Nanobody mutants against a Rhizobium CopC domain

The surface covered by the binder was a patch of beta strands and neighboring loops on a CopC domain-containing protein from Rhizobium, with charged, polar and hydrophobic residues lying close together. The binder was a nanobody (VHH). All structures and binding effects described here were computed, and it would take experiments to confirm them.

Target sequence: MKSAAPADKSTVTGSPSELDLTFTESLNLKFSGVKLTGPDKTAVKLGDPGLTRNDKVLIVPVSSPLGSGTYTVEWHVLSTDGHKTNGSYTFTVKP

Starting nanobody: EVQLVESGGGVVQPGGSLRLSCVASRILVRDNVMAWYRQTPGNQRDWLATIWLEGRISYADSVKGRFTVSRDNAKNTVYLQMNSLRPEDTALYYCRDKEYQYWGQGTLVTVSS

Computed backbone of the complex, before any changes:
């Protein structure tokens, strides 16, 4: 993963509208995804994901506003050339 | 530079309908991921809907079943059809180009009796 918005270990004021994950290679959406875990360790429902920018940016809409706290993003992607990668990062929402 | 112009806002009674338009210049709506947002004073913009390149549409839970997105590639325009409007839908409505991350200036929708 090249970068994310919200960025790893960042703090944002108010709920983000989406999670944007930027990669160096084009992705296969069918085999790529994101899980979001809230500060209470429960799964957060997200909207249906999609791709932009030559399929290198995975966009995951935040379908309902996030409350305050630290969130964990777990991602897994399959690039169109067949490479699988995964990782995790965090961000914090302040009111 | 990309320009997005929203229009079609106004005052409407609860239960009413409005259709918003977003006219794009210097980009083609058919080649871009386009989205609708709204904002109330003092709050962040809330995502409402996205139309993806392949034509698939995603909706936020709060508007699913009431709002419909469409596009007209010949007019380079994206529409937001809003039905069964409620007072809580009162907001400034924006469209956004997700490929280049441009915003429009917004159109105001007021739902009150």
């Amino acid at each position: 993963m090249k970068s994310a918005a919200p960025a790893d270990k960042s703090t944002v004021t108010g709920s983000p509208s989406e999670l944007d994950l930027t990669f160096t290679e084009s992705l296969n959406l069918k085999f790529s995804g994101v899980k979001l875990t809230g500060p209470d360790k429960t799964a957060v429902k997200l909207g249906d994901p999609g791709l932009t920018r030559n399929d290198k940016v995975l966009i995951v809409p935040v379908s309902s506003p996030l409350g305050s706290g630290t969130y964990t993003v777990e991602w897994h992607v399959l690039s169109t050339d067949g490479h699988k990668t995964n990782g995790s990062y965090t961000f914090t929402v302040k009111p | 530079e990309v320009q997005l112009v929203e229009s079609g806002g106004g005052v409407v009674q609860p239960g009413g309908s409005l259709r918003l338009s977003c006219v794009a210049s210097r980009i083609l709506v058919r080649d871009n991921v386009m989205a609708w947002y709204r904002q109330t004073p003092g709050n962040q913009r809330d995502w409402l809907a996205t139309i993806w390149l392949e034509g698939r549409i995603s909706y936020a839970d709060s508007v699913k079943g009431r709002f419909t997105v469409s596009r007209d590639n010949a007019k380079n325009t994206v529409y937001l059809q809003m039905n069964s409007l409620r007072p809580e839908d009162t907001a400034l409505y924006y469209c956004r180009d997700k490929e280049y991350q441009y915003w429009g200036q917004g159109t105001l929708v007021t739902v009150s009796s």

Residues were numbered sequentially along each chain, not by an antibody scheme. On the target, the site took in T13, E18, D20, I59 and P61 in strands, and G14, S15, S17, L29, K45, G47 through R53, V62, S63 and P65 in loops. Every mutation was in the binder, and each mutant was made from and compared with the baseline, meaning the best design up to that point. The first baseline was the starting nanobody, which the model could not place on the target with confidence.

The variant with R56F in CDR2 and Q101R in CDR3 was predicted to lose affinity. It traded one arginine for an aromatic ring and introduced another in place of a neutral amide. Neither it nor the baseline had a reliable pose, so no contacts could explain the loss, and the pair was dropped.

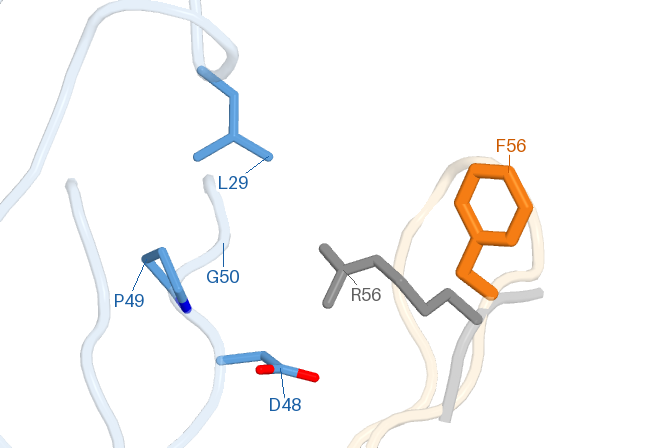
R56F near the target's L29, D48, P49 and G50, with the old side chain in gray, the new one in orange and target residues in blue. Only one of the repeated predictions is pictured each time, with dashes for its possible hydrogen bonds; the text counts only contacts that most of the models share.

Per the model, Y100I in CDR3 probably lowered affinity for the target. A branched aliphatic side chain replaced the ring and hydroxyl of tyrosine. The binder's placement was uncertain both before and after, leaving the cause unknown, and tyrosine stayed.

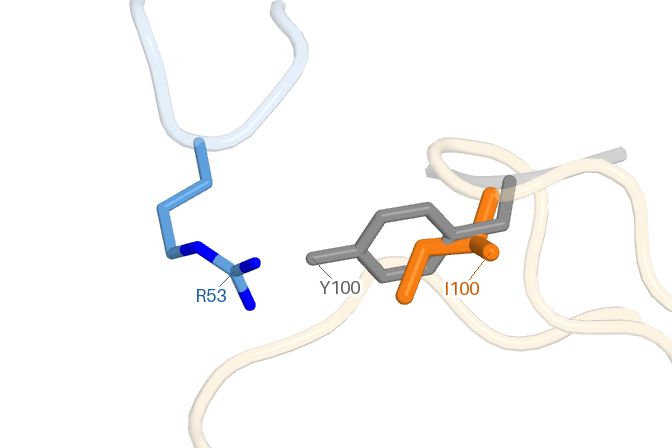
Y100I beside the target's R53.

R96A with E99S, both in CDR3, weakened predicted binding. The mutations replaced two long, oppositely charged side chains with small neutral ones. There was still no dependable pose from which to judge either, and the starting sequence remained the baseline.

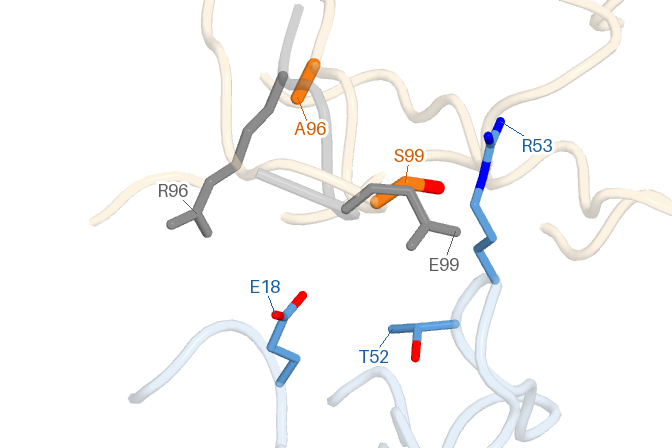
E99S and R96A with the target's E18, T52 and R53.

The binder with K98F and E99D in CDR3 was expected to outbind the baseline. This mutant took up a well-defined pose, in which F98 rested against the target's E18 and I59, and D99 against its T52. A hydrophobic ring plausibly suited the isoleucine better than a charged lysine had, while aspartate kept the negative charge on a shorter side chain. Because the mutations came together, neither could be given the credit alone. Both were carried into the new baseline.

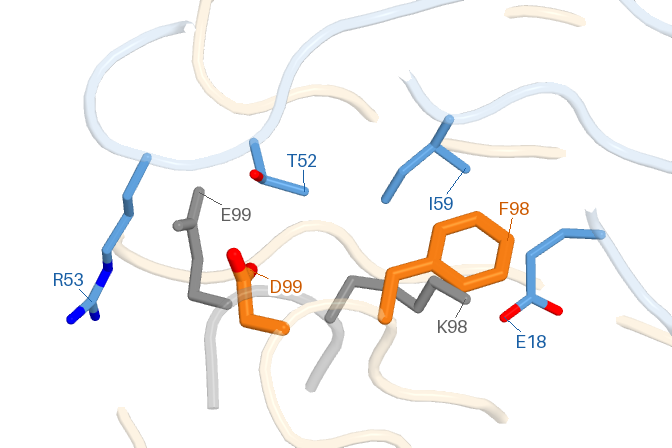
E99D and K98F with the target's E18, T52, R53 and I59.

When the binder took on S58H in CDR2, its modelled engagement with the target was severely impaired. The serine had only grazed the target's D48, yet with histidine there the pose was no longer reliable. A light contact need not mean spare room, and the imidazole may have been too large to sit beside this target loop. Serine was kept.

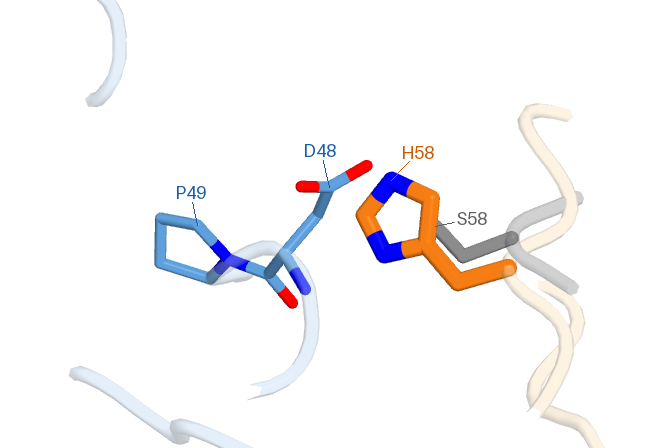
S58H next to the target's D48 and P49.

The N32W variant, mutated in CDR1, lost affinity in the prediction. N32 had made marginal contact with the target's R53, and the tryptophan mutant could not be placed with confidence. An indole can stack against arginine, but here a small polar amide seemed the better fit. The baseline did not change.

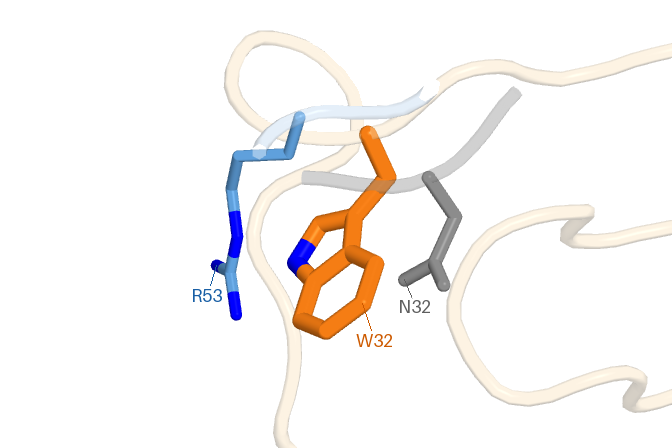
N32W near the target's R53.

According to the model, R96G in CDR3 probably lowered affinity by a wide margin. The binder's R96 had formed a salt bridge with the target's E18, and with glycine the pose became uncertain. As a single mutation, this pointed to the arginine as an important anchor, most likely through its charge pairing, although glycine could also have loosened the base of the loop. It was not adopted.

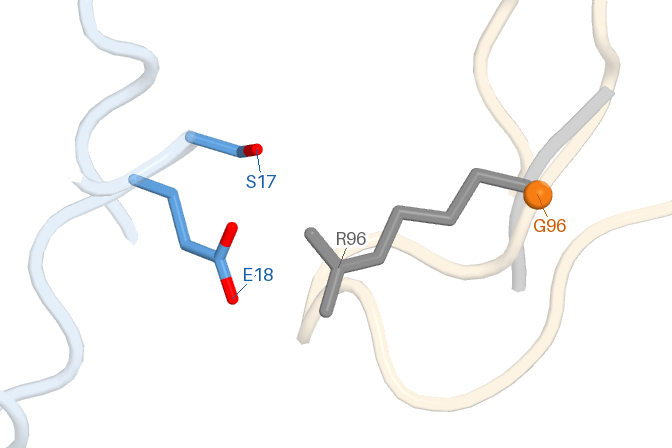
R96G laid onto the earlier design's pose, with the target's S17 and E18.

D31A in CDR1 together with F98G in CDR3 greatly weakened computed binding. D31 had hydrogen bonded to the target's R53 through its own backbone, F98 had lain against the target's E18 and I59, and the mutant had no trustworthy pose. Alanine could in principle keep a backbone bond, whereas glycine had no side chain with which to cover I59. That made position 98 the likelier cause, though the pair did not separate the effects. Both were discarded.

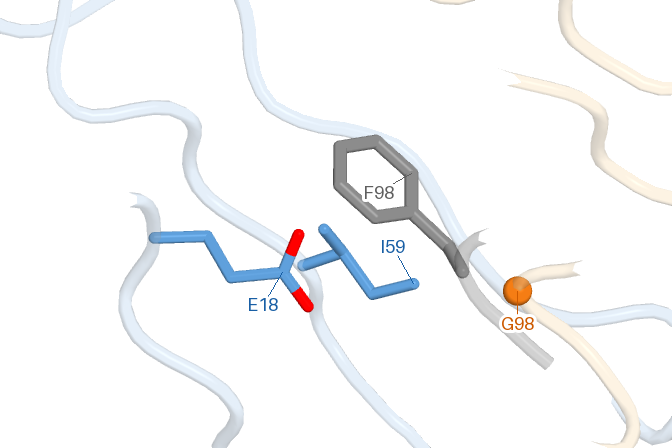
F98G with the target's E18 and I59.

The binder with Y100N in CDR3 outperformed the baseline in predicted binding. Asparagine only brushed the target's R53, just as tyrosine had, and the binder's Q101 lost its hydrogen bond to the target's D20, so these contacts did not account for the gain. Since isoleucine had fared worse here, a small polar residue may have suited the position, but that comparison came from a different background. Y100N joined the baseline.

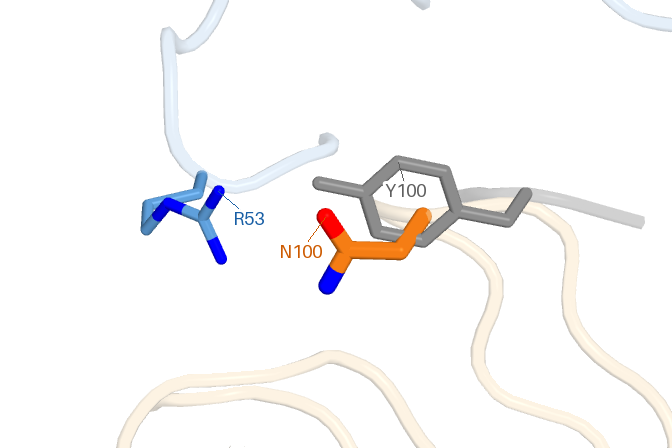
Y100N beside the target's R53.

With T50I and S58Y in and around CDR2, the binder's engagement was likely to be impaired, by the model's estimate. T50 had lightly touched the target's P61 and S58 its D48, and the larger replacements left the pose undefined. The result agreed with S58H in suggesting little room for a ring at position 58, but the isoleucine could have contributed too. Neither was kept.

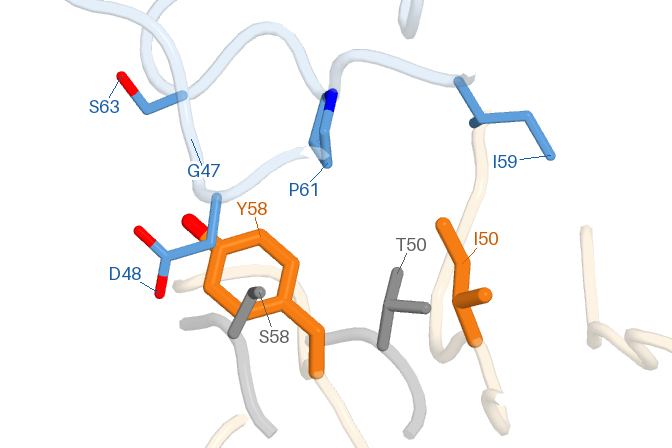
S58Y and T50I with the target's G47, D48, I59, P61 and S63.

The R56N variant, mutated in CDR2, was computed to lose a great deal of affinity. R56 had donated a hydrogen bond to the backbone of the target's P49, and without it the model could not settle on a placement. Asparagine can also donate hydrogen bonds, but it is much shorter and uncharged, so the reach or the charge of arginine probably mattered. Arginine stayed.

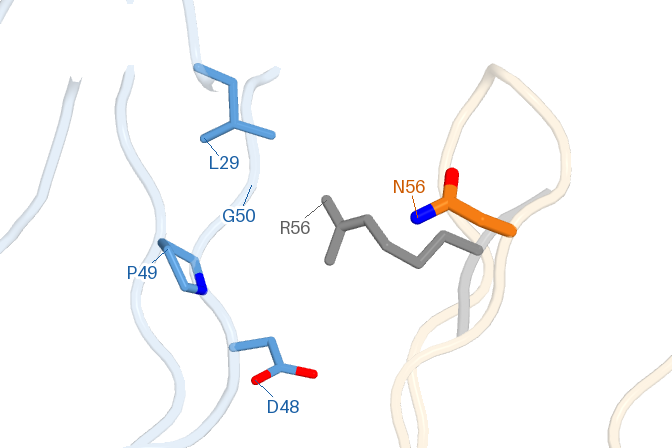
R56N with the target's L29, D48, P49 and G50.

Per the model, D31E in CDR1 probably did little to alter affinity. Glutamate made the same hydrogen bond to the target's R53 as aspartate had. That bond came from the binder's main chain, which would explain why lengthening the side chain while keeping its charge was tolerated. With no clear gain, the baseline retained D31.

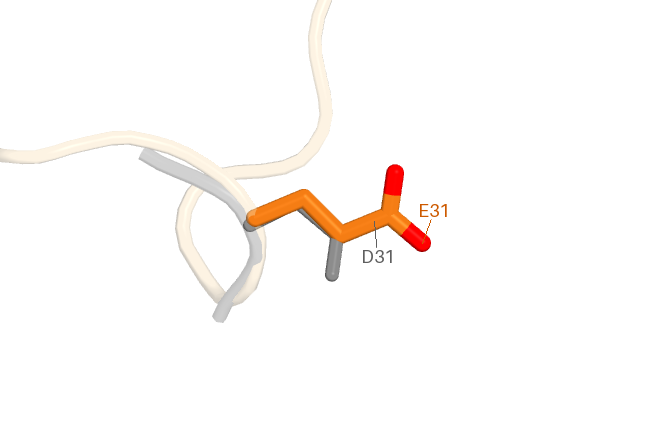
D31E, with no target residue close enough to be drawn.

W52Q in CDR2 combined with R96N in CDR3 sharply weakened predicted binding. The binder's W52 had nestled against the target's P49, G50 and I59, while R96 had paired with its E18. The mutant, which lacked a reliable pose, had given up both a broad nonpolar face and a positive charge. Removing R96 had already been very costly by itself, so the tryptophan's share could not be judged. The baseline stood.

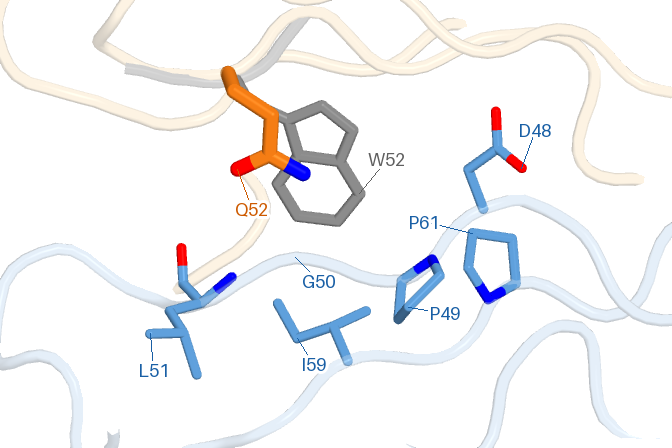
W52Q laid onto the earlier design's pose, with the target's D48, P49, G50, L51, I59 and P61.

The binder with N32E in CDR1 and W52Q in CDR2 was predicted to fall far short of the baseline. In this baseline N32 hydrogen bonded to the target's R53, and W52 covered its P49, G50 and I59. Glutamate might have been expected to pair with the arginine, but no convincing pose emerged. Both mutants containing W52Q had done very poorly, consistent with a need for the flat indole against proline and glycine, although W52Q was never tested alone. This pair was also set aside.

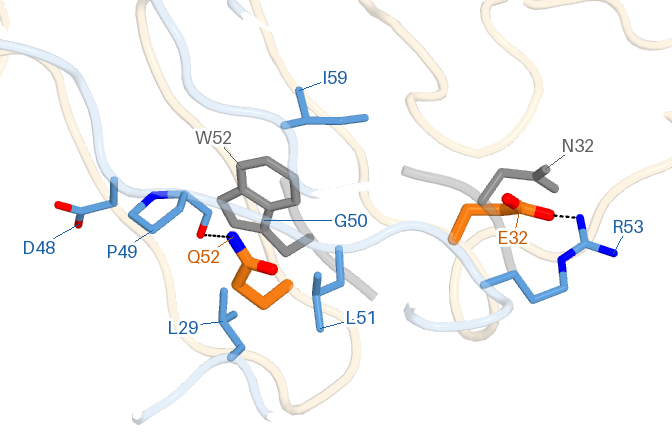
W52Q and N32E with the target's L29, D48, P49, G50, L51, R53 and I59.

Once the binder carried R56F in CDR2 and D99I in CDR3, its expected engagement was heavily impaired. R56 had bonded to the backbone of the target's P49, and D99 now lay against the target's R53 and hydrogen bonded to its backbone. Neither hydrophobic side chain could make such bonds, and the pose became unreliable. Either mutation might have been enough, though every mutant lacking R56 had fared worse than its baseline. Both original residues stayed.

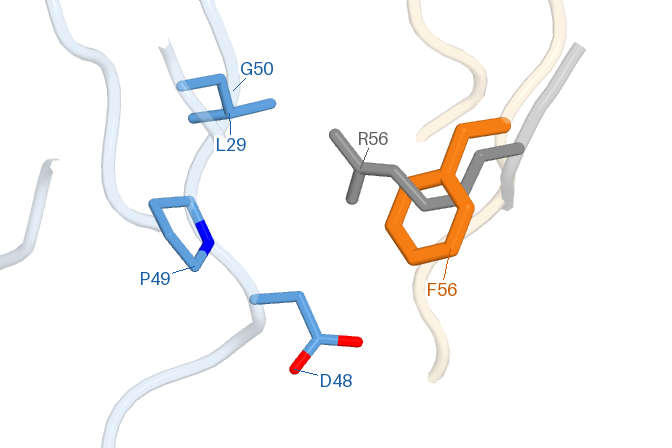
R56F with the target's L29, D48, P49 and G50.

The F98L variant, mutated in CDR3, gained a large amount of predicted affinity. Phenylalanine had pressed against both E18 and I59 of the target, whereas leucine packed against I59 alone. A smaller aliphatic side chain may have kept the useful hydrophobic contact without crowding the glutamate that paired with the binder's R96. Taken with the lysine and glycine versions, this suggested that the position needed a nonpolar side chain of moderate size. F98L entered the baseline.

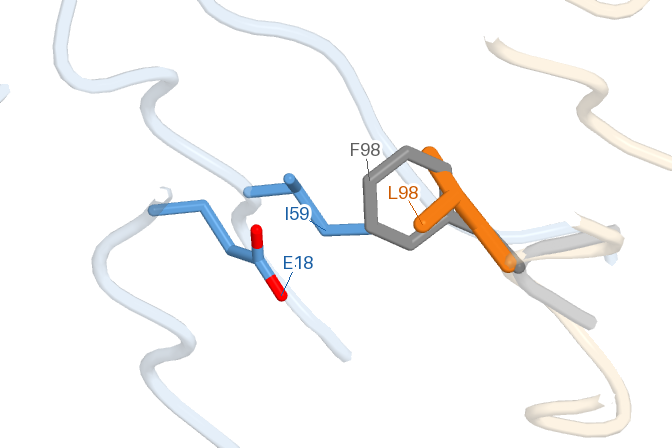
F98L with the target's E18 and I59.

In the model's estimate, V33H in CDR1 probably lowered affinity steeply. Histidine still packed against the target's T52, as valine had, and added a hydrogen bond to the backbone of the target's L51. Elsewhere, however, the binder's N32 lost its hydrogen bond to the target's R53, and the binder's L53 no longer rested on that arginine. The binder's S58 also swapped its bond to the backbone of the target's D48 for a different hydrogen bond and packing with the same residue. The larger ring apparently won a local bond at the cost of the surrounding fit, and valine was retained.

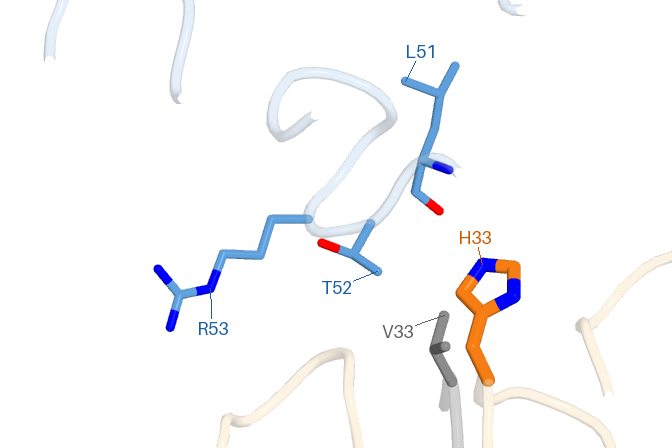
V33H with the target's L51, T52 and R53.

V33P, at the same CDR1 position, strongly weakened modelled binding. Proline made only glancing contact with the target's L51 and T52, in place of valine's packing on T52. The binder's D31 and N32 both lost their hydrogen bonds to the target's R53, and S58 lost its bond to the D48 backbone. The return of the bond between the binder's Q101 and the target's D20 did not compensate. Proline may have reshaped CDR1, and as with histidine, the losses suggested that valine helped keep its neighbors aligned on the target. The baseline was unchanged.

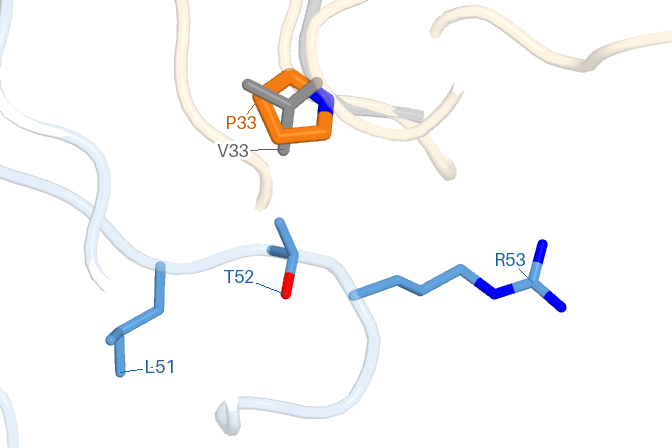
V33P with the target's L51, T52 and R53.

The best design overall was the baseline established by F98L, which differed from the start by K98L, E99D and Y100N, all in CDR3. It had a confidently modelled interface and was predicted to bind far better than the starting nanobody.

Final nanobody: EVQLVESGGGVVQPGGSLRLSCVASRILVRDNVMAWYRQTPGNQRDWLATIWLEGRISYADSVKGRFTVSRDNAKNTVYLQMNSLRPEDTALYYCRDLDNQYWGQGTLVTVSS

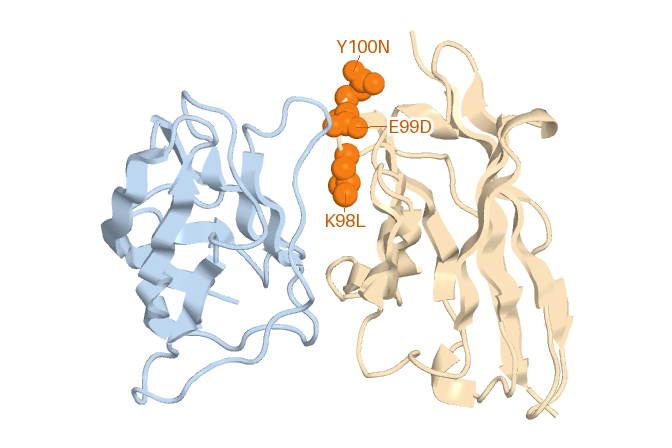
The whole final complex, with the target in pale blue, the binder in pale orange and the side chains that differ from the start as orange spheres.

On the target's strands, the predictions favored a positive charge at binder position 96 to pair with E18 and a medium-sized aliphatic residue at 98 to cover I59. Along the target's loop from D48 to R53, they favored a small serine at 58 and a long arginine at 56, each bonding to target backbone, and a compact valine at 33 against T52. The binder's W52 lay across the target's P49, G50, L51 and I59, and a large aromatic was probably preferred there. The target's R53 was met by the binder's N32, L53 and D99 and by the backbone of position 31, where either acidic residue served. Asparagine was favored at 100 for reasons the contacts left unclear.

The binder's framework also contributed to the modelled interface, although those positions were never varied. Y37 packed on the target's S17 and hydrogen bonded to its E18, Q44 lay against its G14, and W47 covered its G47, P61 and S63. The binder's D61 formed a salt bridge with the target's K45 and a main-chain hydrogen bond to its S63.

The predictions argued against bulky rings at binder positions 32, 33 and 58, proline at 33, and the loss of arginine at 56 or 96. They also discouraged, on the weaker evidence of paired mutations, stripping the nonpolar side chain from 52 or 98 and making 99 hydrophobic. Overall they favored side chains sized to preserve the hydrogen bonds around the target's D48 to R53 loop over ones that simply added contact.